The surface this nanobody covers on its target, a response regulatory domain-containing protein, is made of two helices and an adjoining loop. One helix presents acidic side chains beside a phenylalanine, the other offers aliphatic side chains and a glutamine, and the loop exposes a stretch of backbone along with a histidine and an aspartate.

The target sequence is: MKRILVVDDDIEVLETIQLILEIGGFKVSALNDGEEVFNRIESFNPDLILLDISLGHIDGRVLCEQLKSIESTSKIPILLISGLYDQKDFTTLNYGQDDFLSKPFQMDVLLKKIAKILSLEQDQSHLLN

The starting nanobody is: QVQLQESGGGLVMTGGSLRLSCAVSGRTLVYYDIAWFRQAPGKEREFVSGMEGIGGPTYSADSVKDRFTISRDKTKNTVYLQMNSLKPEDTAVYYCAAQFVGWIGPIGGMGKDSYWGQGTQVTVSS

A model of the two together, with the target as the first chain:
């Protein structure tokens, strides 16, 4: 069972994503405080991080670069999640992310991106139909 | 939650040395930018010296860069400010401040939203 850490300061978004991923067969840890990300990585040992860009005083893009610069966390795939307005900037800027996903997003798009990053079979899509 | 406690201040003669300590508790200091600021009577708080987290570079204000050295001890979770060749103009309350490495902003621009210690008095006499 693959382990996914979700980091977003919006509790309702966290709850929605957690439900989607649990239905998709993942173990989920939800985190609304970006300052705890390093501690949560040590305790949860995620296979992938969903990282929102807007985390209050924390910029998820900067945090992504930091995670990729540290040997112990640099191999963890990161899917950056952005607000609608700044999607164009992702095509020209590389923060070390493995992929990105703009809000609002569809459940099947989220699950497909995760499956591709983790090299999983595509059977989860049948649960969404 | 990060807590900061300064120590090592005191009275010293011109030309003397002091070492200030900033003990960090609640979280490991590795993931924080740590900086020293000072505020002399009647003056605005000013940046002295800082260290970016995750083994990043150090910076010092021009007025102190040849005399003050910032360092850290990861095992004690403590940042130090070695102050040499002290002058009366260095008299101030010295504050330690911290911000998470994911925070946008220059290390010299830490403000009310950063974590701050209570301060330690340094007095340099003639």
């Amino acid at each position: 069972m693959k382990r996914i850490l979700v980091v977003d300061d919006d509790i309702e978004v966290l709850e929605t994503i957690q439900l989607i991923l649990e239905i998709g067969g993942f173990k989920v840890s939800a985190l609304n405080d970006g300052e705890e990300v390093f501690n949560r990585i040590e305790s949860f040992n995620p296979d992938l991080i969903l990282l929102d860009i807007s985390l209050g005083h924390i910029d998820g893009r900067v945090l992504c670069e930091q995670l990729k610069s540290i040997e112990s966390t640099s191999k963890i795939p990161i899917l950056l999640i952005s607000g609608l307005y700044d999607q164009k900037d992702f095509t020209t800027l590389n923060y070390g992310q493995d992929d990105f996903l703009s809000k609002p997003f569809q459940m099947d798009v989220l699950l497909k991106k995760i499956a591709k990053i983790l090299s999983l079979e595509q059977d989860q899509s049948h649960l969404l139909n | 939650q990060v807590q900061l406690q300064e120590s090592g201040g005191g009275l010293v003669m011109t030309g003397g040395s002091l070492r200030l300590s900033c003990a960090v508790s609640g979280r490991t200091l590795v993931y924080y930018d740590i900086a020293w600021f000072r505020q002399a009577p009647g003056k605005e708080r000013e940046f002295v010296s800082g260290m970016e987290g995750i083994g990043g570079p150090t910076y010092s204000a021009d007025s102190v860069k040849d005399r003050f050295t910032i360092s850290r001890d990861k095992t004690k979770n403590t940042v130090y400010l070695q102050m040499n060749s002290l002058k009366p103009e260095d008299t101030a309350v010295y504050y330690c401040a911290a911000q998470f490495v994911g925070w946008i902003g220059p290390i010299g621009g830490m403000g009310k939203d950063s974590y701050w210690g209570q301060g330690t008095q340094v007095t340099v006499s003639s």

Residues are numbered sequentially along each chain, not by an antibody convention. The structures and binding effects here are all computed predictions, and experiments might show something different.

At the outset, the binder's CDR3 lies across the middle of the site, with Phe100 against target Gly34, Glu35, Phe38, Ile58 and Leu63. From CDR1, Arg27 forms salt bridges with target Asp33, Glu35 and Glu36, while Ile54 in CDR2 rests on target Gln66 and Ile70. Each round starts from the best design so far, which we will call the baseline.

Round 1 makes the change G102K in CDR3, and the variant's predicted affinity for the target decreases. In the baseline, Gly102 forms a main-chain hydrogen bond with the backbone of target Asp59. The lysine variant cannot be placed reliably, so its contacts are unknown. Where two backbones approach this closely, there may be little room for a long side chain, even one whose charge complements the aspartate. Glycine stays.

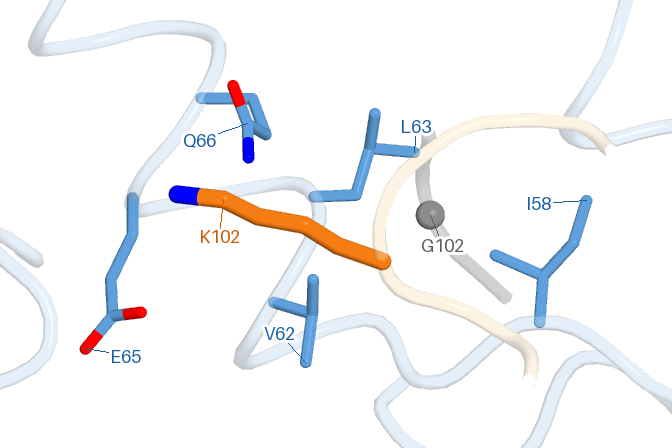
G102K overlaid on the earlier pose, with the old side chain in gray, the new one in orange, and target Ile58, Val62, Leu63, Glu65 and Gln66 in blue. Dashes in these pictures mark polar contacts in a single prediction; the description keeps to bonds found in a majority of the models.

With Y31G, Y32R, G102S and Y115V applied in round 2, binding is expected to be reduced. Beforehand, binder Tyr31 leans on target Phe38, Tyr32 and Tyr115 hydrogen-bond to target Glu35, and Gly102 pairs with the target loop. No dependable pose emerges afterwards. Stripping out so much aromatic surface could well be costly, but we cannot assign the loss to any one change, and the set is dropped.

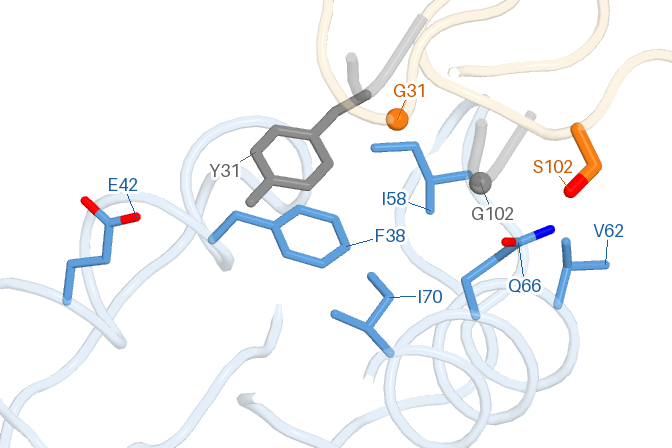
G102S and Y31G superimposed on the earlier pose, near target Phe38, Glu42, Ile58, Val62, Gln66 and Ile70.

In round 3, the Y115A variant of the binder is predicted to lose affinity. Tyr115, at the end of CDR3, both lies against target Glu35 and hydrogen-bonds to it. Alanine has neither the reach nor a hydroxyl to offer a carboxylate. That is a plausible reason for the loss, though the variant's placement is too uncertain to confirm it, and the baseline stands.

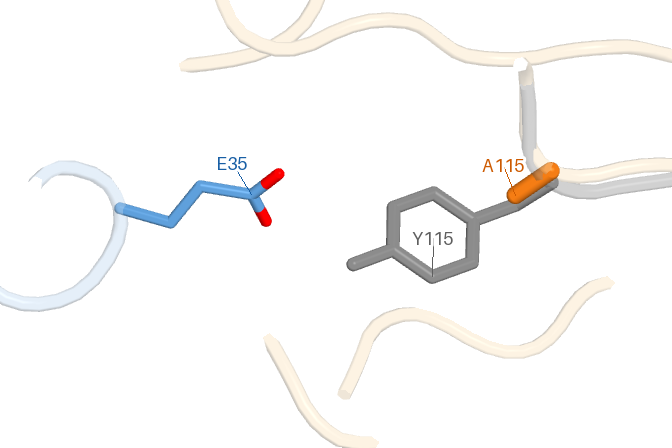
Y115A beside target Glu35.

Round 4 combines Y31V, I54Y and F100K, and modelled affinity turns out lower. The original residues cover much of the site's hydrophobic surface, from target Phe38 across Ile58 and Leu63 to Ile70. I would suspect the lysine, which puts a charge where Phe100 sits among largely nonpolar neighbours. Without a trustworthy pose or a separate test, however, that remains a guess. None of these changes is kept.

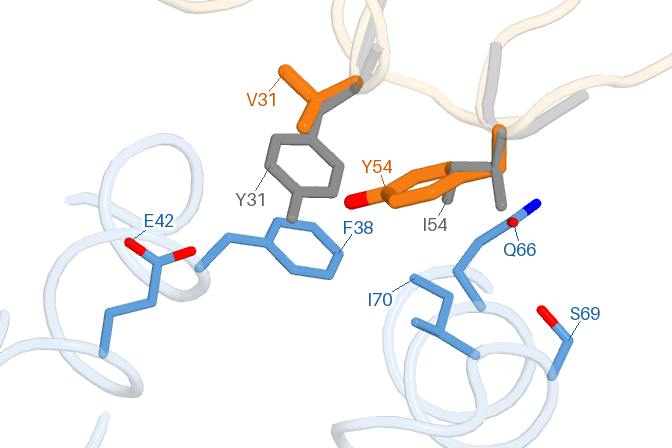
I54Y and Y31V laid onto the earlier pose, with target Phe38, Glu42, Gln66, Ser69 and Ile70.

Round 5 tries Y31M alone, and the variant's computed affinity decreases. Tyr31 in CDR1 meets target Phe38, one aromatic residue against another. Methionine is hydrophobic too, but it is flexible and lacks a flat face, so shape may matter at this spot. The new contacts cannot be read with any confidence, and the tyrosine remains.

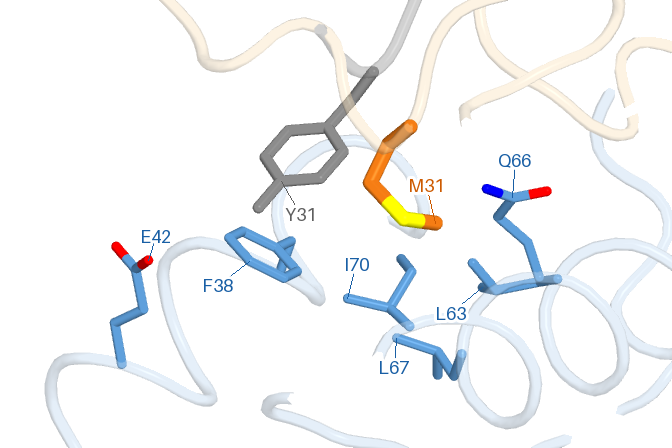
Y31M among target Phe38, Glu42, Leu63, Gln66, Leu67 and Ile70.

With W103S applied in round 6, predicted binding is enhanced. Trp103 in CDR3 rests on target His57, whereas the serine only grazes His57 and Ile58, so its own contacts do not explain the gain. Perhaps removing the bulky ring lets CDR3 settle against the target loop. In keeping with that, the neighbouring binder residue Ile104 now shows a backbone hydrogen bond to His57. This variant becomes the baseline.

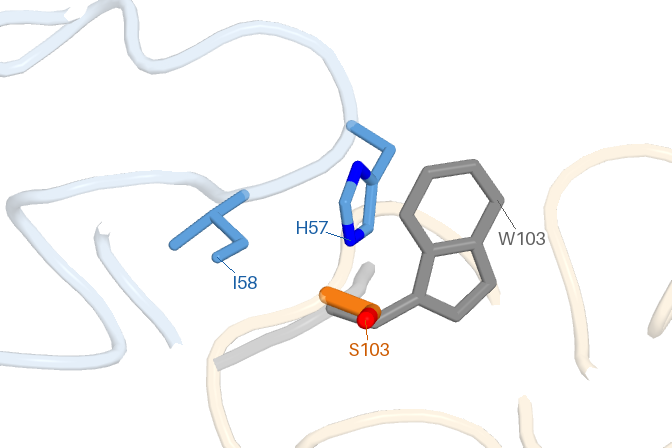
W103S next to target His57 and Ile58.

In round 7, the binder carrying Y32H, G102P and I104A is predicted to lose a great deal of affinity. In the baseline, Tyr32 bonds to target Glu35, Gly102 and Ile104 pair with the target backbone, and Ile104 also lies along His57, Ile58 and Asp59. The variant has no convincing pose. Proline lacks an amide hydrogen and restricts the main chain, so it could disrupt the pairing, but the other changes may contribute too. All are discarded.

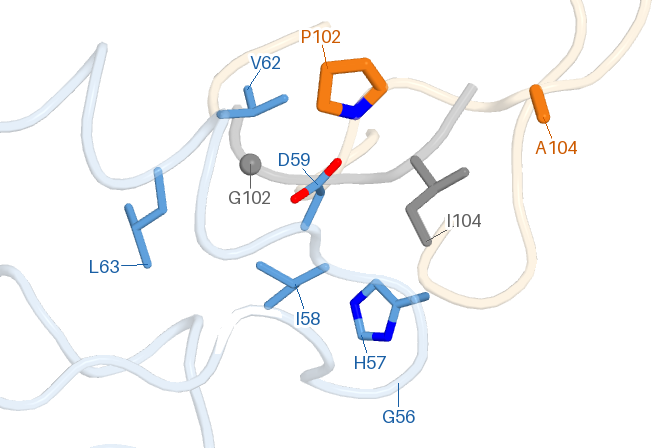
G102P and I104A overlaid on the earlier pose, with target Gly56, His57, Ile58, Asp59, Val62 and Leu63.

Following I104R in round 8, computed affinity turns out higher. The arginine preserves the isoleucine's backbone bond to target His57 and still lies against His57 and Asp59, though no longer against Ile58. It adds a salt bridge to Asp59 and a hydrogen bond to the backbone of Gly56. A long, positive hydrogen-bond donor suits this polar loop, apparently enough to outweigh the like charge of target Arg61 nearby. Arg104 joins Ser103 in the baseline.

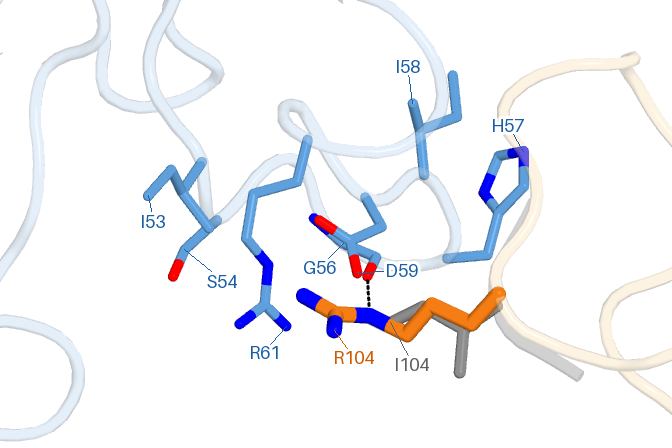
I104R with target Ile53, Ser54, Gly56, His57, Ile58, Asp59 and Arg61.

Round 9 introduces S103Y, and the variant's predicted affinity decreases. Where serine just brushes target His57, Ile58 and Val62, tyrosine presses against Glu35, His57 and Ile58 and hydrogen-bonds to Glu35. Yet binder Arg104 loses its backbone bond to His57. Taken with the earlier tryptophan, this suggests that a large ring at position 103 makes its contacts at the expense of the backbone pairing next door. Serine is retained.

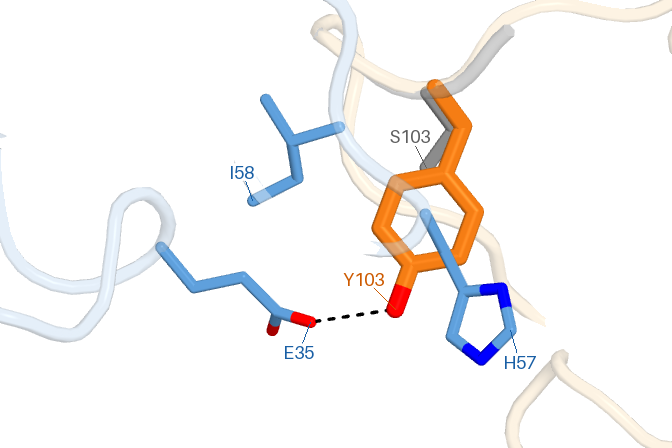
S103Y beside target Glu35, His57 and Ile58.

With Y32W, M110E and K112R applied in round 10, binding is expected to be greatly reduced. Tryptophan at binder position 32 still touches target Glu35 but gives up the tyrosine's hydrogen bond. Positions 110 and 112 in CDR3 make no lasting contact with the target before or after. The missing bond may be only part of so large a drop, and the baseline is unchanged.

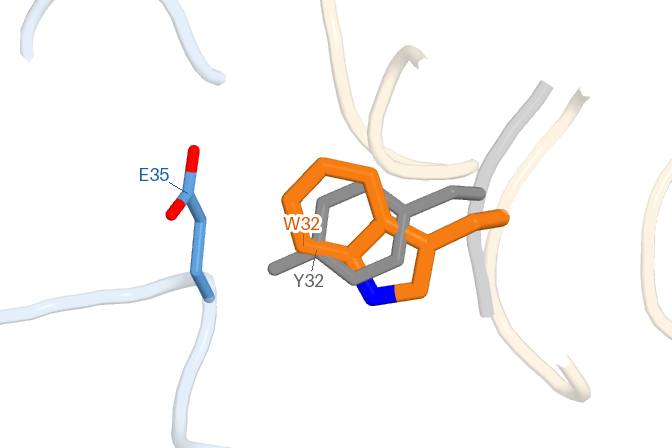
Y32W and target Glu35.

In round 11, the K112R variant keeps roughly the same modelled affinity. Neither lysine nor arginine engages the target steadily, and the charge is conserved. This change alone is therefore unlikely to account for the previous result. With nothing gained, Lys112 stays.

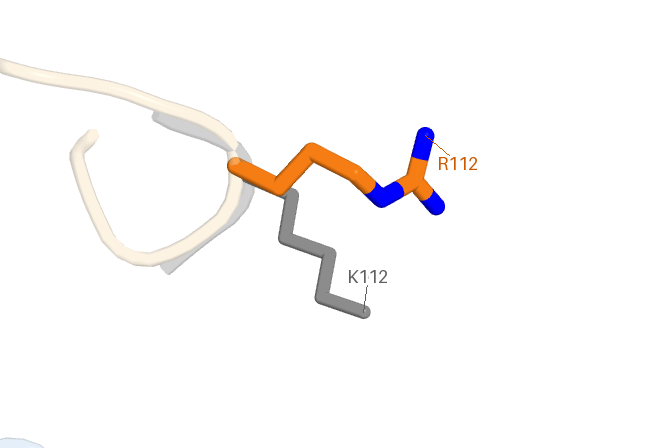
K112R, with no target residue near enough to draw.

Following Y32W on its own in round 12, predicted affinity comes out lower. Again the ring lies on target Glu35 without the hydrogen bond, and binder Arg27 also loses its salt bridges to Asp33 and Glu35. In this background, the larger ring seems to unsettle the polar contacts around the acidic patch, and it is not adopted. The drop is smaller than in round 10, which points to an added cost there from M110E or from the combination.

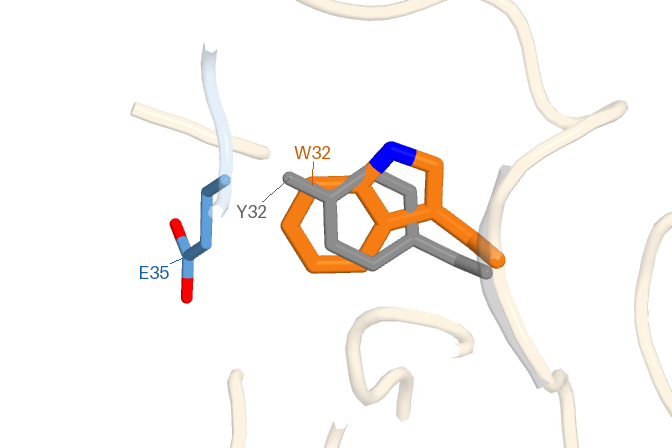
The single change Y32W beside target Glu35.

Round 13 brings G55S in CDR2 together with G108S and S114A in CDR3, and the variant's computed affinity increases. None of these positions holds a steady contact with the target in either design, so the interface offers no direct explanation. Replacing glycines can make loops less flexible, which might help here, but we cannot tell which change matters. All three enter the baseline.

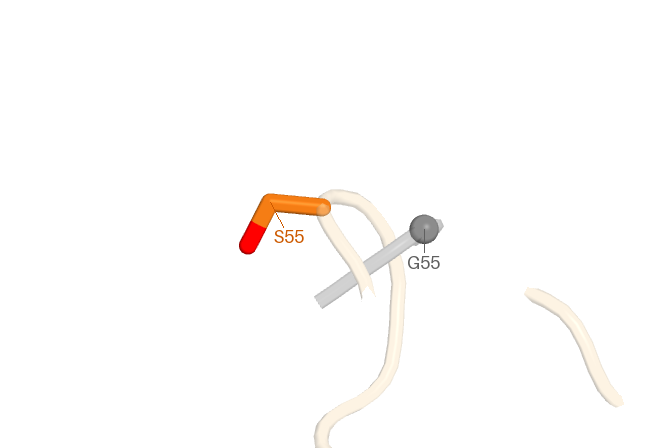
G55S, with no target residue within drawing range.

With Y115L applied in round 14, predicted binding is sharply reduced. The tyrosine's packing and hydrogen bond with target Glu35 disappear, and leucine finds no stable partner. Binder Arg27 and Tyr32 also lose their bonds to Glu35, and binder Asp113 comes away from target His57. Alongside the alanine result, this suggests that Tyr115 supports the surrounding contacts in a way these aliphatic residues cannot. The tyrosine is kept.

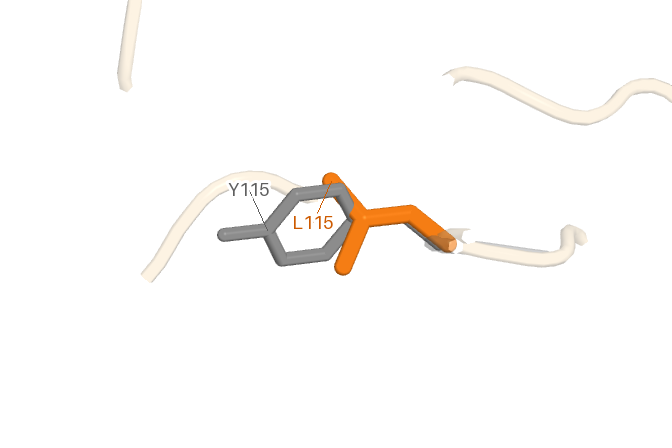
Y115L with the old binder superimposed on the new pose and no target residue close enough to show.

In round 15, the K112P variant is predicted to lose affinity. Neither residue has a persistent contact with the target, so any explanation is indirect. Since arginine is tolerated here, proline may be constraining the CDR3 backbone unfavorably, or the positive charge may be useful. The baseline keeps its lysine.

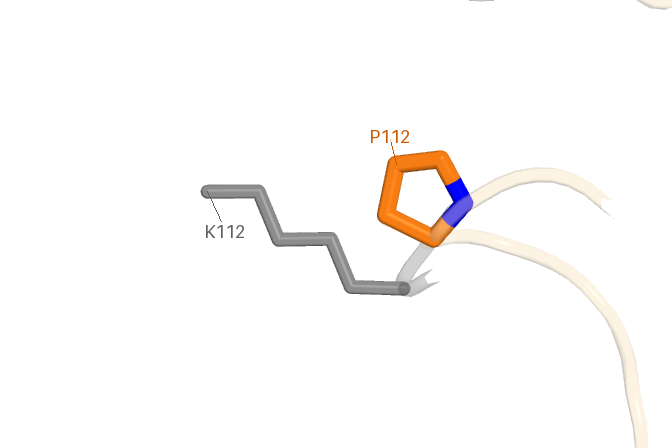
K112P, with no target residue close enough to appear.

Round 16 combines L29F and Y32W in CDR1, P57N in CDR2 and G105E in CDR3, and modelled affinity turns out higher. Binder positions 29, 57 and 105 have no steady target contact before or after, and Trp32 again rests on Glu35 without the tyrosine's hydrogen bond. Elsewhere, binder Val101 gains a backbone hydrogen bond to target Gln66, and Arg104 gains a bond to the backbone of Ile58. Arg104 stops packing against His57, as does Tyr115 against Glu35. The binder seems to reseat itself in favor of the central CDR3 contacts. Because Y32W alone is unfavorable in an earlier baseline, its effect may depend on context, or its companions may simply outweigh it. The whole set is carried forward.

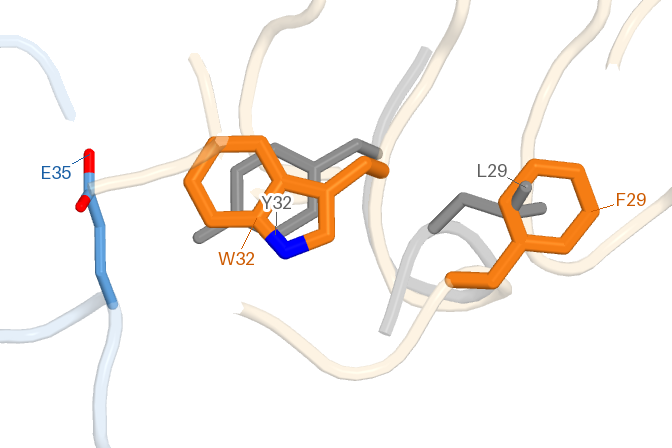
Y32W and L29F, shown with target Glu35.

That design is the best of the run, with a confidently modelled interface and far better predicted binding than the starting nanobody. It carries L29F, Y32W, G55S, P57N, W103S, I104R, G105E, G108S and S114A.

Its sequence is: QVQLQESGGGLVMTGGSLRLSCAVSGRTFVYWDIAWFRQAPGKEREFVSGMEGISGNTYSADSVKDRFTISRDKTKNTVYLQMNSLKPEDTAVYYCAAQFVGSREPISGMGKDAYWGQGTQVTVSS

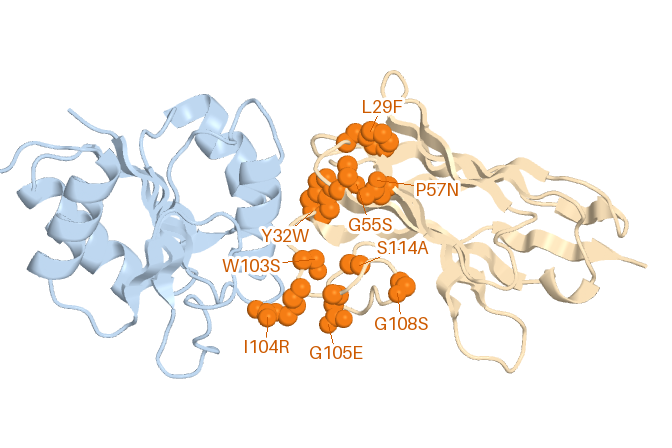
The whole final complex, with the target in pale blue, the binder in pale orange, and side chains that differ from the start as orange spheres.

What the predictions favor against this target is, above all, a CDR3 that pairs closely with the target loop from Gly56 to Asp59. That means glycine at binder position 102, a small residue such as serine at 103, and arginine at 104 to donate hydrogen bonds to the loop's backbone. Beside it, the favored designs keep a hydrophobic face of Tyr31, Ile54, Phe100 and Val101 over target Phe38, Ile58, Leu63, Gln66 and Ile70. Of those binder positions only 31 is tested alone, and there tyrosine is preferred to methionine.

At the acidic patch, the favored designs retain binder Arg27, which ends up paired with target Glu36, and an aromatic residue at 32 against Glu35, with tryptophan succeeding only in the company of other changes. Tyrosine is preferred at 115 over every replacement tried, although it is no longer a steady contact in the final model. The predictions argue against lysine at 102, large rings at 103, aliphatic residues at 115 and proline at 112, and more tentatively against charge at 100 or 110. They also reward some combinations of loop changes away from the target, so a change is best judged by what happens to the whole interface as well as by the contacts of the new side chain.